# Side-chain swaps in an antibody against a cold-shock domain protein

The target is a cold-shock DNA-binding domain protein from Desulfocurvibacter africanus: MNPLSMPDHPSQTNIAGKAPKRRGVVVWFHERRGYGFIRDETGEDVFVSWPDILRPGFKTLAQGEQVTFTLKPGEGGRKAAEVVPLQPSAEPPPHTVNS

The starting antibody Fv, numbered sequentially along each chain: VH: DVQLQESGPSLVKPSQTLSLTCSVTGDSISNKYWSWIRKFPGNRLEYMGYVKDKGNTYYNPSLKSRISITRDTSKNQYYLDLNSVTTEDTATYYCANGLLDYWGQGTLVTVSA VL: DIVLTQSPATLSVTPGNSVSLSCRASQSVLIILHWYQQKSHESPRLLIKFADERASGIPSRFSGSGSGTDFTLSINSVETEDFGMYFCQQDLGDPDTFGGGTKLEIK

The two are predicted to dock like this:
């Protein structure tokens, strides 16, 4: 178990299209609107939309699902790309609001 | 290539039901969200609602008692019914997909005063 | 309903100059703010989604920025085909709502 420390390669983040992989947990995903948020390892929320989810079939995420992702460049806040579930499974049950 | 096209009457009398059809080509309407939007004179746009399948609909609360959105997968069409119209329902009506990145060309419906 | 207020209502510009259009939300919409263009006799065309992502086929002179309540659409070096109406739209809250629009016209 490695504690949080400086990255081994601090200059790697400047490679175009090769942002470092990150881990996170899905906070919520709005199935019908096709977007949601992932909480990263620092506790920050990162936006995700369905086109960026790398999953066959219906592209959705479940609350609490563990994922890897990269960050998109841009000024509209932190957005995830290449979102891959760590535990691929059959279709999870729909996320329930207020339950 | 997804294409949507509205059809229906261009003139409806007050108190009647406005009924429109959206014909979708280039994709199946099954298991996807399909929307209706209208634009009033003066360029105000209003999201009216969507349908995905039976029992999975959303209607703008401003229209909830008057609006129904349905579909027929065998015809690859979905429909708008707006009851009890008034002249304030005069608008250009658009069908669109759920993400609002594909729109029909729009159809002007006038409610005669 | 979340109210989107666009300003200015009308913006006159000489082709080749750059402009910025404002959209302000009555409450935070996070980054769930989209921009549409509508030219005369056409349906709306999606330009920018999620505050800053250009839709497919949209020229790079269009860009978006902002988060929360304040959003900007920028058009760098306006071309004659860019004149028309511009609308912002949010879909974080129900119902989806649109701004009142900005008319971009030739000066």
């Amino acid at each position: 178990m490695n504690p949080l420390s400086m990255p081994d390669h601090p200059s790697q983040t400047n490679i175009a299209g090769k942002a470092p992989k990150r881990r996170g947990v899905v906070v919520w995903f709005h199935e019908r609107r096709g977007y949601g948020f992932i909480r990263d390892e620092t506790g920050e929320d990162v936006f995700v939309s369905w086109p960026d989810i790398l999953r066959p079939g219906f592209k959705t995420l479940a609350q609490g699902e563990q994922v890897t992702f990269t960050l998109k460049p841009g000024e509209g806040g932190r957005k995830a790309a290449e979102v891959v579930p760590l535990q691929p499974s059959a279709e999870p049950p729909p996320h329930t609001v207020n339950s | 290539d997804v294409q949507l096209q509205e059809s229906g009457p261009s003139l409806v009398k007050p108190s009647q039901t406005l009924s429109l059809t959206c014909s979708v080509t280039g994709d199946s309407i099954s298991n996807k969200y399909w929307s209706w939007i209208r634009k009033f004179p003066g360029n105000r746009l209003e999201y009216m609602g969507y349908v995905k399948d039976k029992g999975n609909t959303y209607y703008n609360p401003s229209l909830k008692s008057r609006i129904s959105i349905t579909r027929d997968t065998s015809k690859n069409q979905y429909y708008l019914d707006l009851n009890s119209v008034t002249t304030e329902d005069t608008a250009t009506y658009y069908c669109a997909n759920g993400l609002l990145d594909y729109w029909g060309q729009g159809t002007l419906v006038t409610v005669s005063a | 309903d979340i109210v989107l207020t666009q300003s200015p209502a009308t913006l006159s510009v000489t082709p080749g100059n750059s402009v910025s259009l404002s959209c302000r939300a009555s409450q935070s919409v996070l980054i769930i703010l989209h921009w549409y263009q509508q030219k005369s006799h056409e349906s709306p065309r999606l330009l920018i989604k999620f505050a800053d992502e250009r839709a497919s086929g949209i020229p790079s002179r269009f860009s978006g920025s902002g988060s929360g309540t304040d959003f900007t659409l920028s058009i760098n070096s306006v071309e004659t085909e860019d004149f028309g109406m511009y609308f912002c739209q949010q879909d974080l809250g129900d119902p989806d709502t649109f701004g009142g629009g900005t008319k971009l016209e030739i000066k």

All structures and binding outcomes here are computed, and none has been tested by experiment.

## Heavy-chain T57I

Problem: Heavy-chain Thr57, in CDR-H2, makes no lasting target contact. What does isoleucine do here?

Solution: The modelled interaction is about unchanged, so the starting design remains the incumbent. Ile57 also has no steady partner.

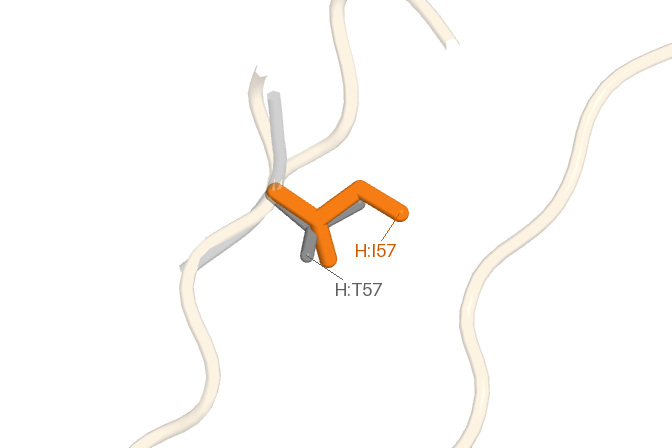
Heavy-chain T57I, with no target residue near enough to draw; close-ups show old side chains gray, new ones orange and target residues blue. Each close-up shows one of several predicted models, with close polar atoms joined by dashes; the text follows the consensus of the predictions, so the two can differ.

## Light-chain I31F/D91Q

Problem: Light-chain Ile31 (CDR-L1) rests against target Phe47 and Lys79. Asp91 (CDR-L3) lies against target Arg33 and hydrogen-bonds through its backbone to Arg33 and Tyr35. How do phenylalanine and glutamine fare?

Solution: The calculation favors this mutant, which becomes the incumbent. Both positions keep their partners. Heavy-chain Tyr33 and Tyr47 gain hydrogen bonds to target Glu31 and Arg32, respectively, while some light-chain polar contacts disappear. A broader ring against target Phe47 or less crowded negative charge could be responsible.

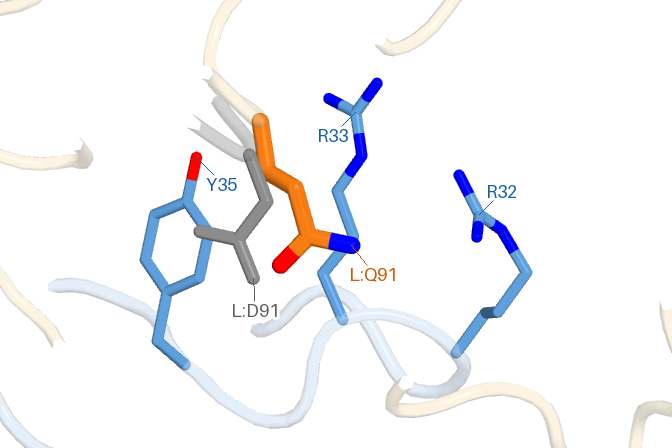
Light-chain D91Q with target Arg32, Arg33 and Tyr35.

## Heavy-chain G98A / light-chain D96Y

Problem: The backbone of heavy-chain Gly98 (CDR-H3) hydrogen-bonds to target Arg32, and light-chain Asp96 (CDR-L3) forms salt bridges with Arg32 and Arg33. What follows from swapping both?

Solution: The mutant is far less likely to bind, by the model, which finds no reliable placement for it. Tyrosine cannot replace the acid's charge, and alanine may crowd the loop; either could be the cause.

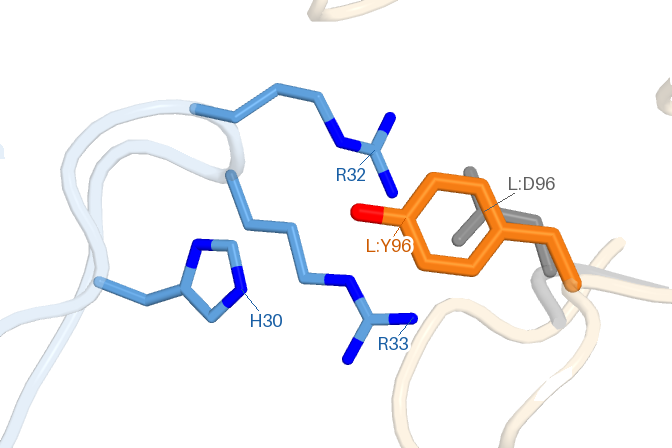
Light-chain D96Y, overlaid on the incumbent's pose, with target His30, Arg32 and Arg33.

## Light-chain P95L

Problem: Light-chain Pro95 (CDR-L3) only grazes target Arg33. How does leucine compare?

Solution: The swap is expected to hurt. Leucine is just as peripheral, and although light-chain Glu53 regains a salt bridge to target Lys72, the links from heavy-chain Gly98 to Arg32 and light-chain Asp94 to Arg33 vanish. Proline's rigidity probably helps position the loop.

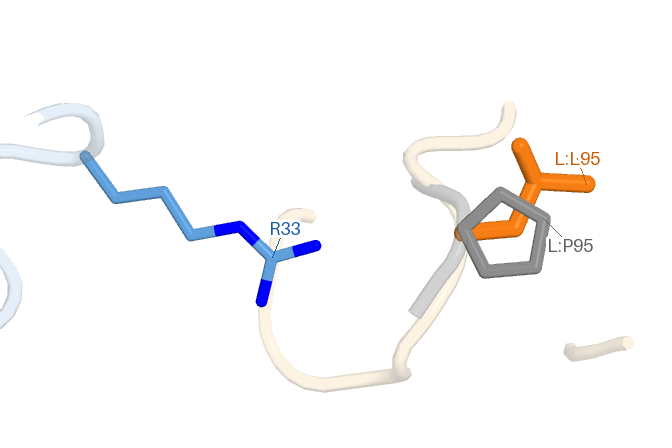
Light-chain P95L with target Arg33.

## Heavy-chain T57I with light-chain I31F/D91Q in place

Problem: Heavy-chain Thr57 still has no steady target partner. What does isoleucine do in this background?

Solution: The modelled interaction gets stronger, and the mutant takes over as incumbent. Ile57 makes no lasting contact, so the contacts leave the gain unexplained.

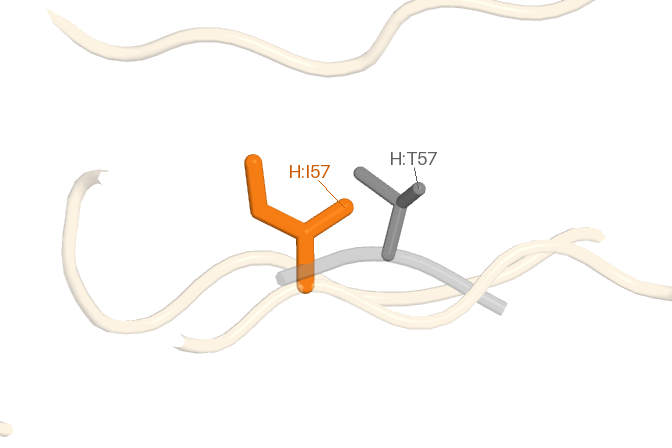
Heavy-chain T57I, with no target residue close enough to show.

## Light-chain Q91E

Problem: Light-chain Gln91 lies against target Arg33, its backbone bonded to Arg33 and Tyr35. How does a negative charge fare beside these residues?

Solution: The calculation strongly disfavors it. Glu91 keeps those contacts and adds a salt bridge to target Arg32, but light-chain Asp94 loses its bridge to Arg33. With light-chain Asp94 and Asp96 nearby, another acid may overcrowd the loop with charge, which would also fit the earlier gain when Asp91 was replaced.

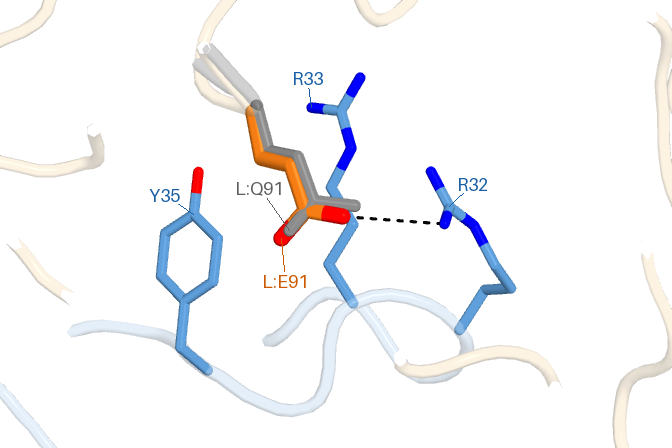
Light-chain Q91E with target Arg32, Arg33 and Tyr35.

## Heavy-chain G98Q / light-chain L92S

Problem: Heavy-chain Gly98 and light-chain Leu92 (CDR-L3) make backbone hydrogen bonds to target Arg32 and Arg33, respectively. What do polar side chains bring?

Solution: Predicted binding gets much weaker. Gln98 bonds to the backbone of target Glu31 and Arg32, but the binder shifts, Ser92 only brushes Arg33 and Tyr35, and light-chain Gly93 loses its bond to Arg33. The new contacts seem to come at the expense of the grip on Arg33, though the swaps cannot be judged separately.

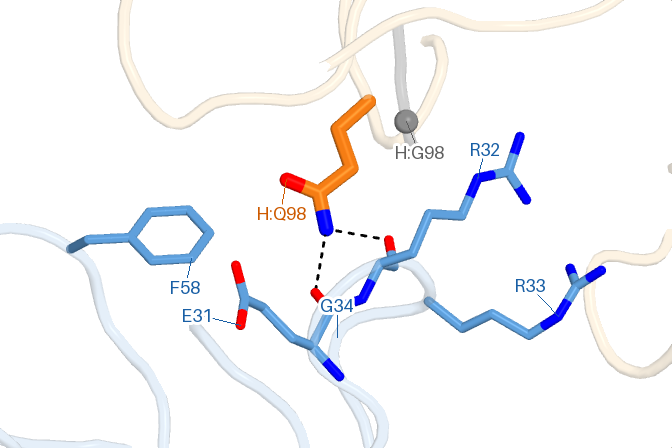
Heavy-chain G98Q with target Glu31, Arg32, Arg33, Gly34 and Phe58.

## Heavy-chain N97Y/L99E

Problem: In CDR-H3, heavy-chain Asn97 has no steady target contact, while Leu99 sits against target Trp50. What happens with tyrosine and glutamate?

Solution: This pair is expected to hurt badly, and no dependable pose emerges. Glutamate is probably a poor partner for the largely nonpolar tryptophan ring, and tyrosine's bulk could also distort the loop.

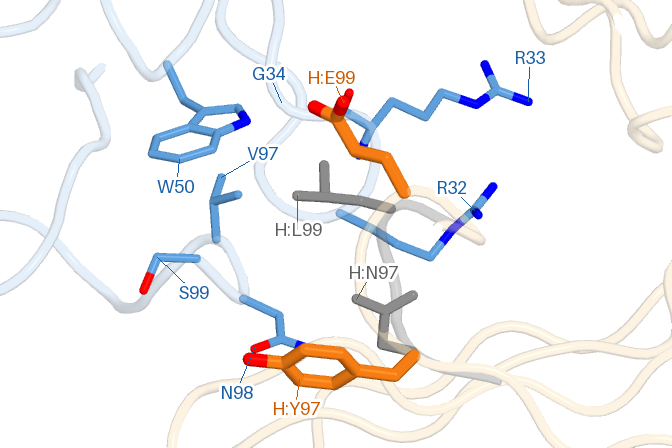
Heavy-chain N97Y/L99E, overlaid on the incumbent's pose, with target Arg32, Arg33, Gly34, Trp50, Val97, Asn98 and Ser99.

## Heavy-chain Y33F/G98K

Problem: Heavy-chain Tyr33 (CDR-H1) hydrogen-bonds to target Glu31 and contacts both Glu31 and Arg32; Gly98 bonds to Arg32. How do phenylalanine and lysine compare?

Solution: By the model, binding becomes far less likely, and the mutant's placement is uncertain. Phenylalanine lacks the hydrogen-bonding hydroxyl, while lysine brings bulk and positive charge near an arginine. Both may contribute.

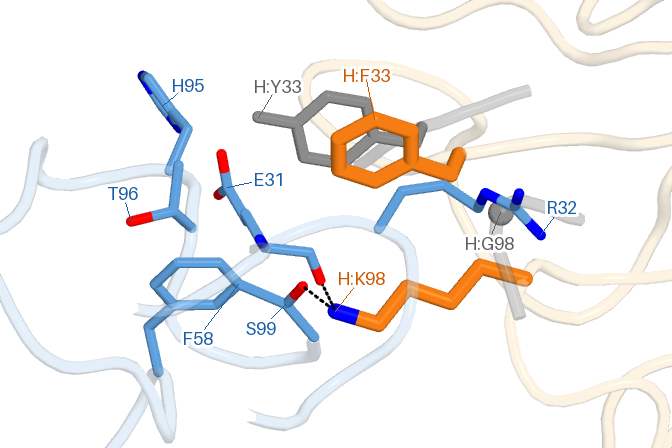
Heavy-chain Y33F/G98K with target Glu31, Arg32, Phe58, His95, Thr96 and Ser99.

## Heavy-chain S35L / light-chain F50L

Problem: Heavy-chain Ser35 (CDR-H1) skims target Arg32, and light-chain Phe50 (CDR-L2) packs against target Tyr35 and Phe47. What does leucine at both positions do?

Solution: The mutant is heavily disfavored by the calculation. Leu35 still only skims Arg32, and Leu50 reaches Phe47 alone. Heavy-chain Gly98 and light-chain Asp94 also lose their arginine links. Reduced aromatic packing and crowding near Arg32 are both plausible causes.

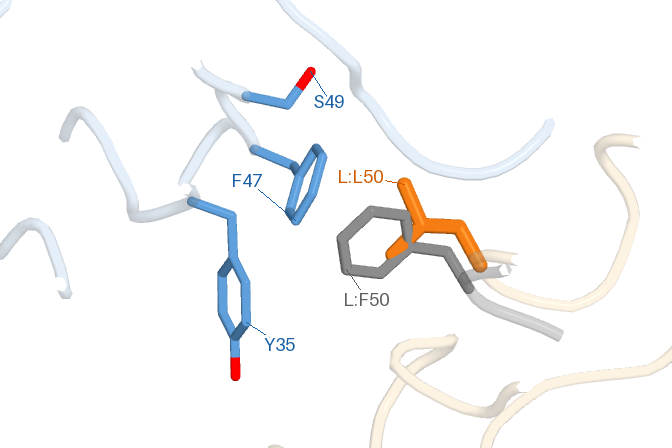
Light-chain F50L with target Tyr35, Phe47 and Ser49.

## Light-chain I32L

Problem: Light-chain Ile32 (CDR-L1) nestles against target Tyr35 and Phe47. What changes with its isomer?

Solution: The modelled interaction gets far weaker. Leucine touches the same rings, but the pose moves and light-chain Asp52 loses its salt bridge to target Lys79. Isoleucine branches closer to the backbone, and that shape apparently matters here.

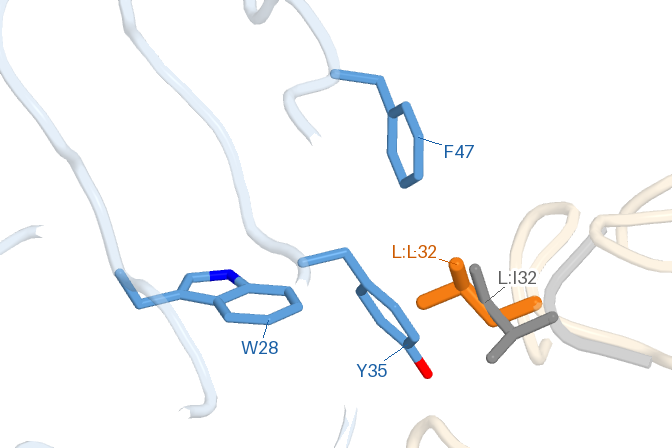
Light-chain I32L with target Trp28, Tyr35 and Phe47.

## Light-chain F50H

Problem: Light-chain Phe50 contacts target Tyr35 and Phe47. How does histidine's ring serve?

Solution: The calculation disfavors the swap. His50 keeps Phe47 and gains a backbone hydrogen bond to target Lys79, but loses Tyr35. The smaller, more polar ring probably covers this aromatic patch less well.

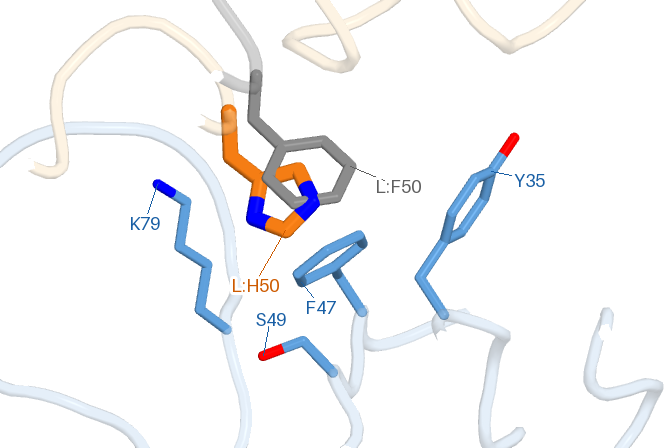
Light-chain F50H with target Tyr35, Phe47, Ser49 and Lys79.

## Heavy-chain Y50L

Problem: Heavy-chain Tyr50 (CDR-H2) lies against target Arg32. What is the effect of leucine?

Solution: It is expected to hurt greatly. Leu50 still touches Arg32, and heavy-chain Tyr58 joins it, but the binder shifts, and Arg32 loses its packing with heavy-chain Tyr47 and its bond to Gly98. An aromatic face likely holds arginine's flat, charged end better than an aliphatic side chain can.

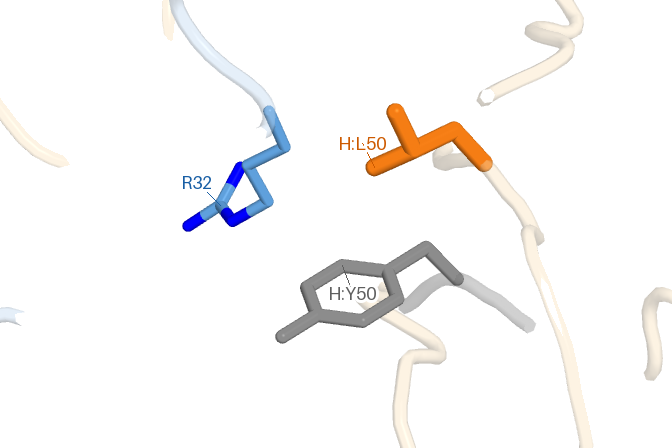
Heavy-chain Y50L with target Arg32.

## Light-chain L33V/D52N

Problem: Light-chain Leu33 (CDR-L1) has no steady target contact, and Asp52 (CDR-L2) forms a salt bridge with target Lys79. How do valine and asparagine fare?

Solution: The pair is expected to help, and this mutant becomes the incumbent. Val33 has no steady partner either, and Asn52 only grazes Lys79. The contacts do not explain the gain or assign it to either swap, but the salt bridge appears dispensable, perhaps because light-chain Glu53 also pairs with Lys79.

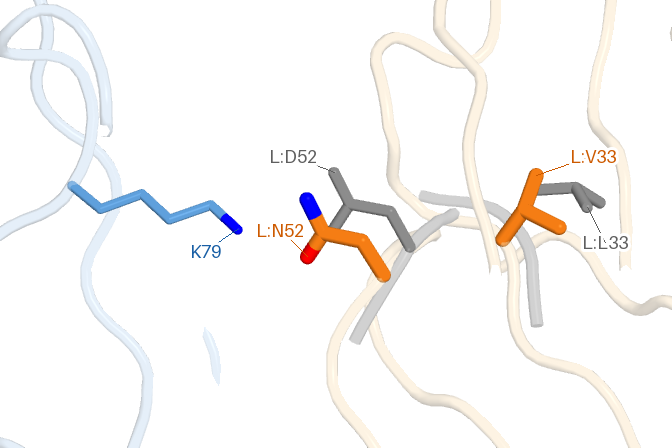
Light-chain L33V/D52N with target Lys79.

## Heavy-chain Y50N / light-chain N52F

Problem: Heavy-chain Tyr50 contacts target Arg32, while light-chain Asn52 brushes target Lys79. What comes of swapping in asparagine and phenylalanine, respectively?

Solution: The model makes this mutant much less likely to bind and cannot place it with confidence. Removing the ring beside Arg32 is a likely cause, given heavy-chain Y50L, but light-chain Phe52 may also crowd the target.

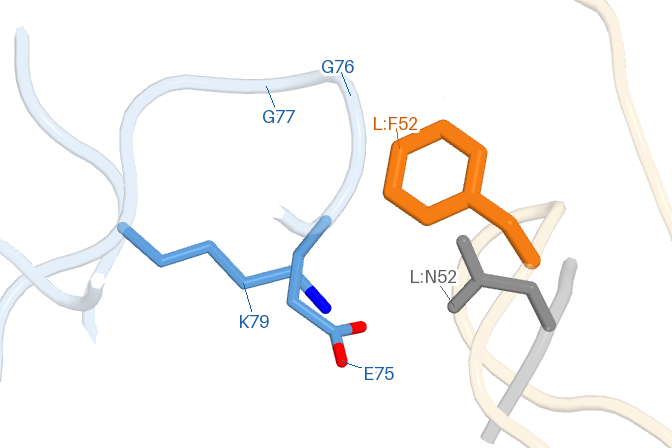
Light-chain N52F with target Glu75, Gly76, Gly77 and Lys79.

## Light-chain F50L

Problem: In the incumbent, light-chain Phe50 touches target Tyr35, Phe47 and Ser49. What does leucine do on its own?

Solution: The modelled interaction gets weaker, and the incumbent stays. Leu50 retains only Phe47. Like histidine, it seems too small to reach across to Tyr35.

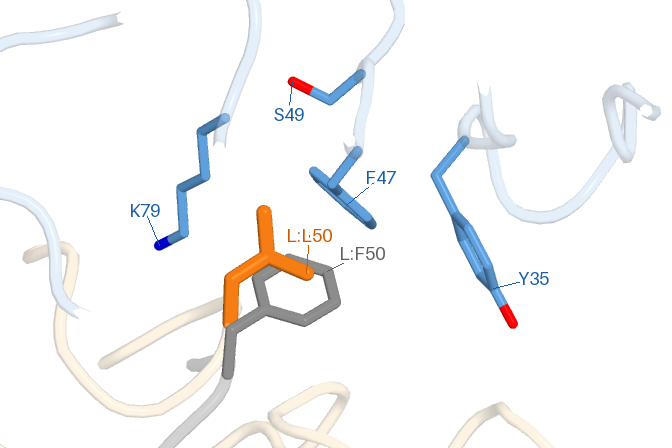
Light-chain F50L with target Tyr35, Phe47, Ser49 and Lys79.

## What the predictions favor

The best design carries heavy-chain T57I and light-chain I31F/L33V/D52N/D91Q. Its interface is confidently modelled, and it is far more likely to bind than the starting design, by the model.

Its sequence is: VH: DVQLQESGPSLVKPSQTLSLTCSVTGDSISNKYWSWIRKFPGNRLEYMGYVKDKGNIYYNPSLKSRISITRDTSKNQYYLDLNSVTTEDTATYYCANGLLDYWGQGTLVTVSA VL: DIVLTQSPATLSVTPGNSVSLSCRASQSVLFIVHWYQQKSHESPRLLIKFANERASGIPSRFSGSGSGTDFTLSINSVETEDFGMYFCQQQLGDPDTFGGGTKLEIK

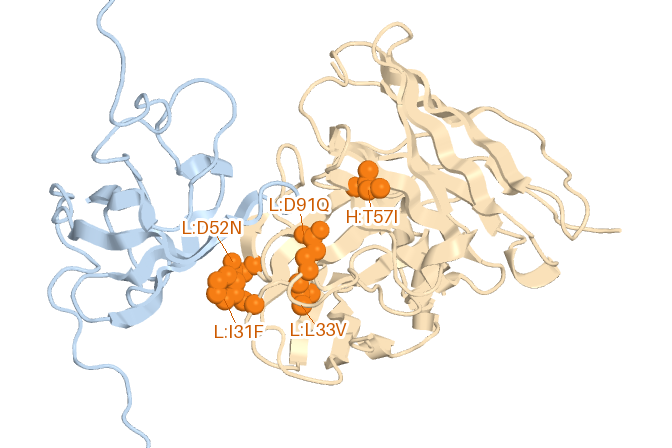
The final complex, with the target pale blue, the binder pale orange and side chains that differ from the start as orange spheres.

Around target Arg32, the predictions favor aromatic side chains: heavy-chain Tyr33, Tyr47 and Tyr50, with Tyr33 and Lys52 also engaging target Glu31. Heavy-chain Gly98 adds a backbone bond and is best kept, since every mutant replacing it fares far worse, although each carries a second swap.

Target Arg33 is held by the backbone of light-chain Gln91, Leu92 and Gly93 and by the acids Asp94 and Asp96. The calculation prefers neutral glutamine at light-chain position 91 and proline at 95.

Target Tyr35 and Phe47 suit closely fitted hydrophobic partners, here light-chain Phe31, Ile32 and Phe50. Heavy-chain Leu99 covers target Trp50, and light-chain Glu53 supplies the counter-charge for target Lys79.

The predictions argue against adding an acid at light-chain position 91, trading the ring at position 50 of either chain for a smaller side chain, and assuming that a swap as conservative as light-chain I32L is harmless.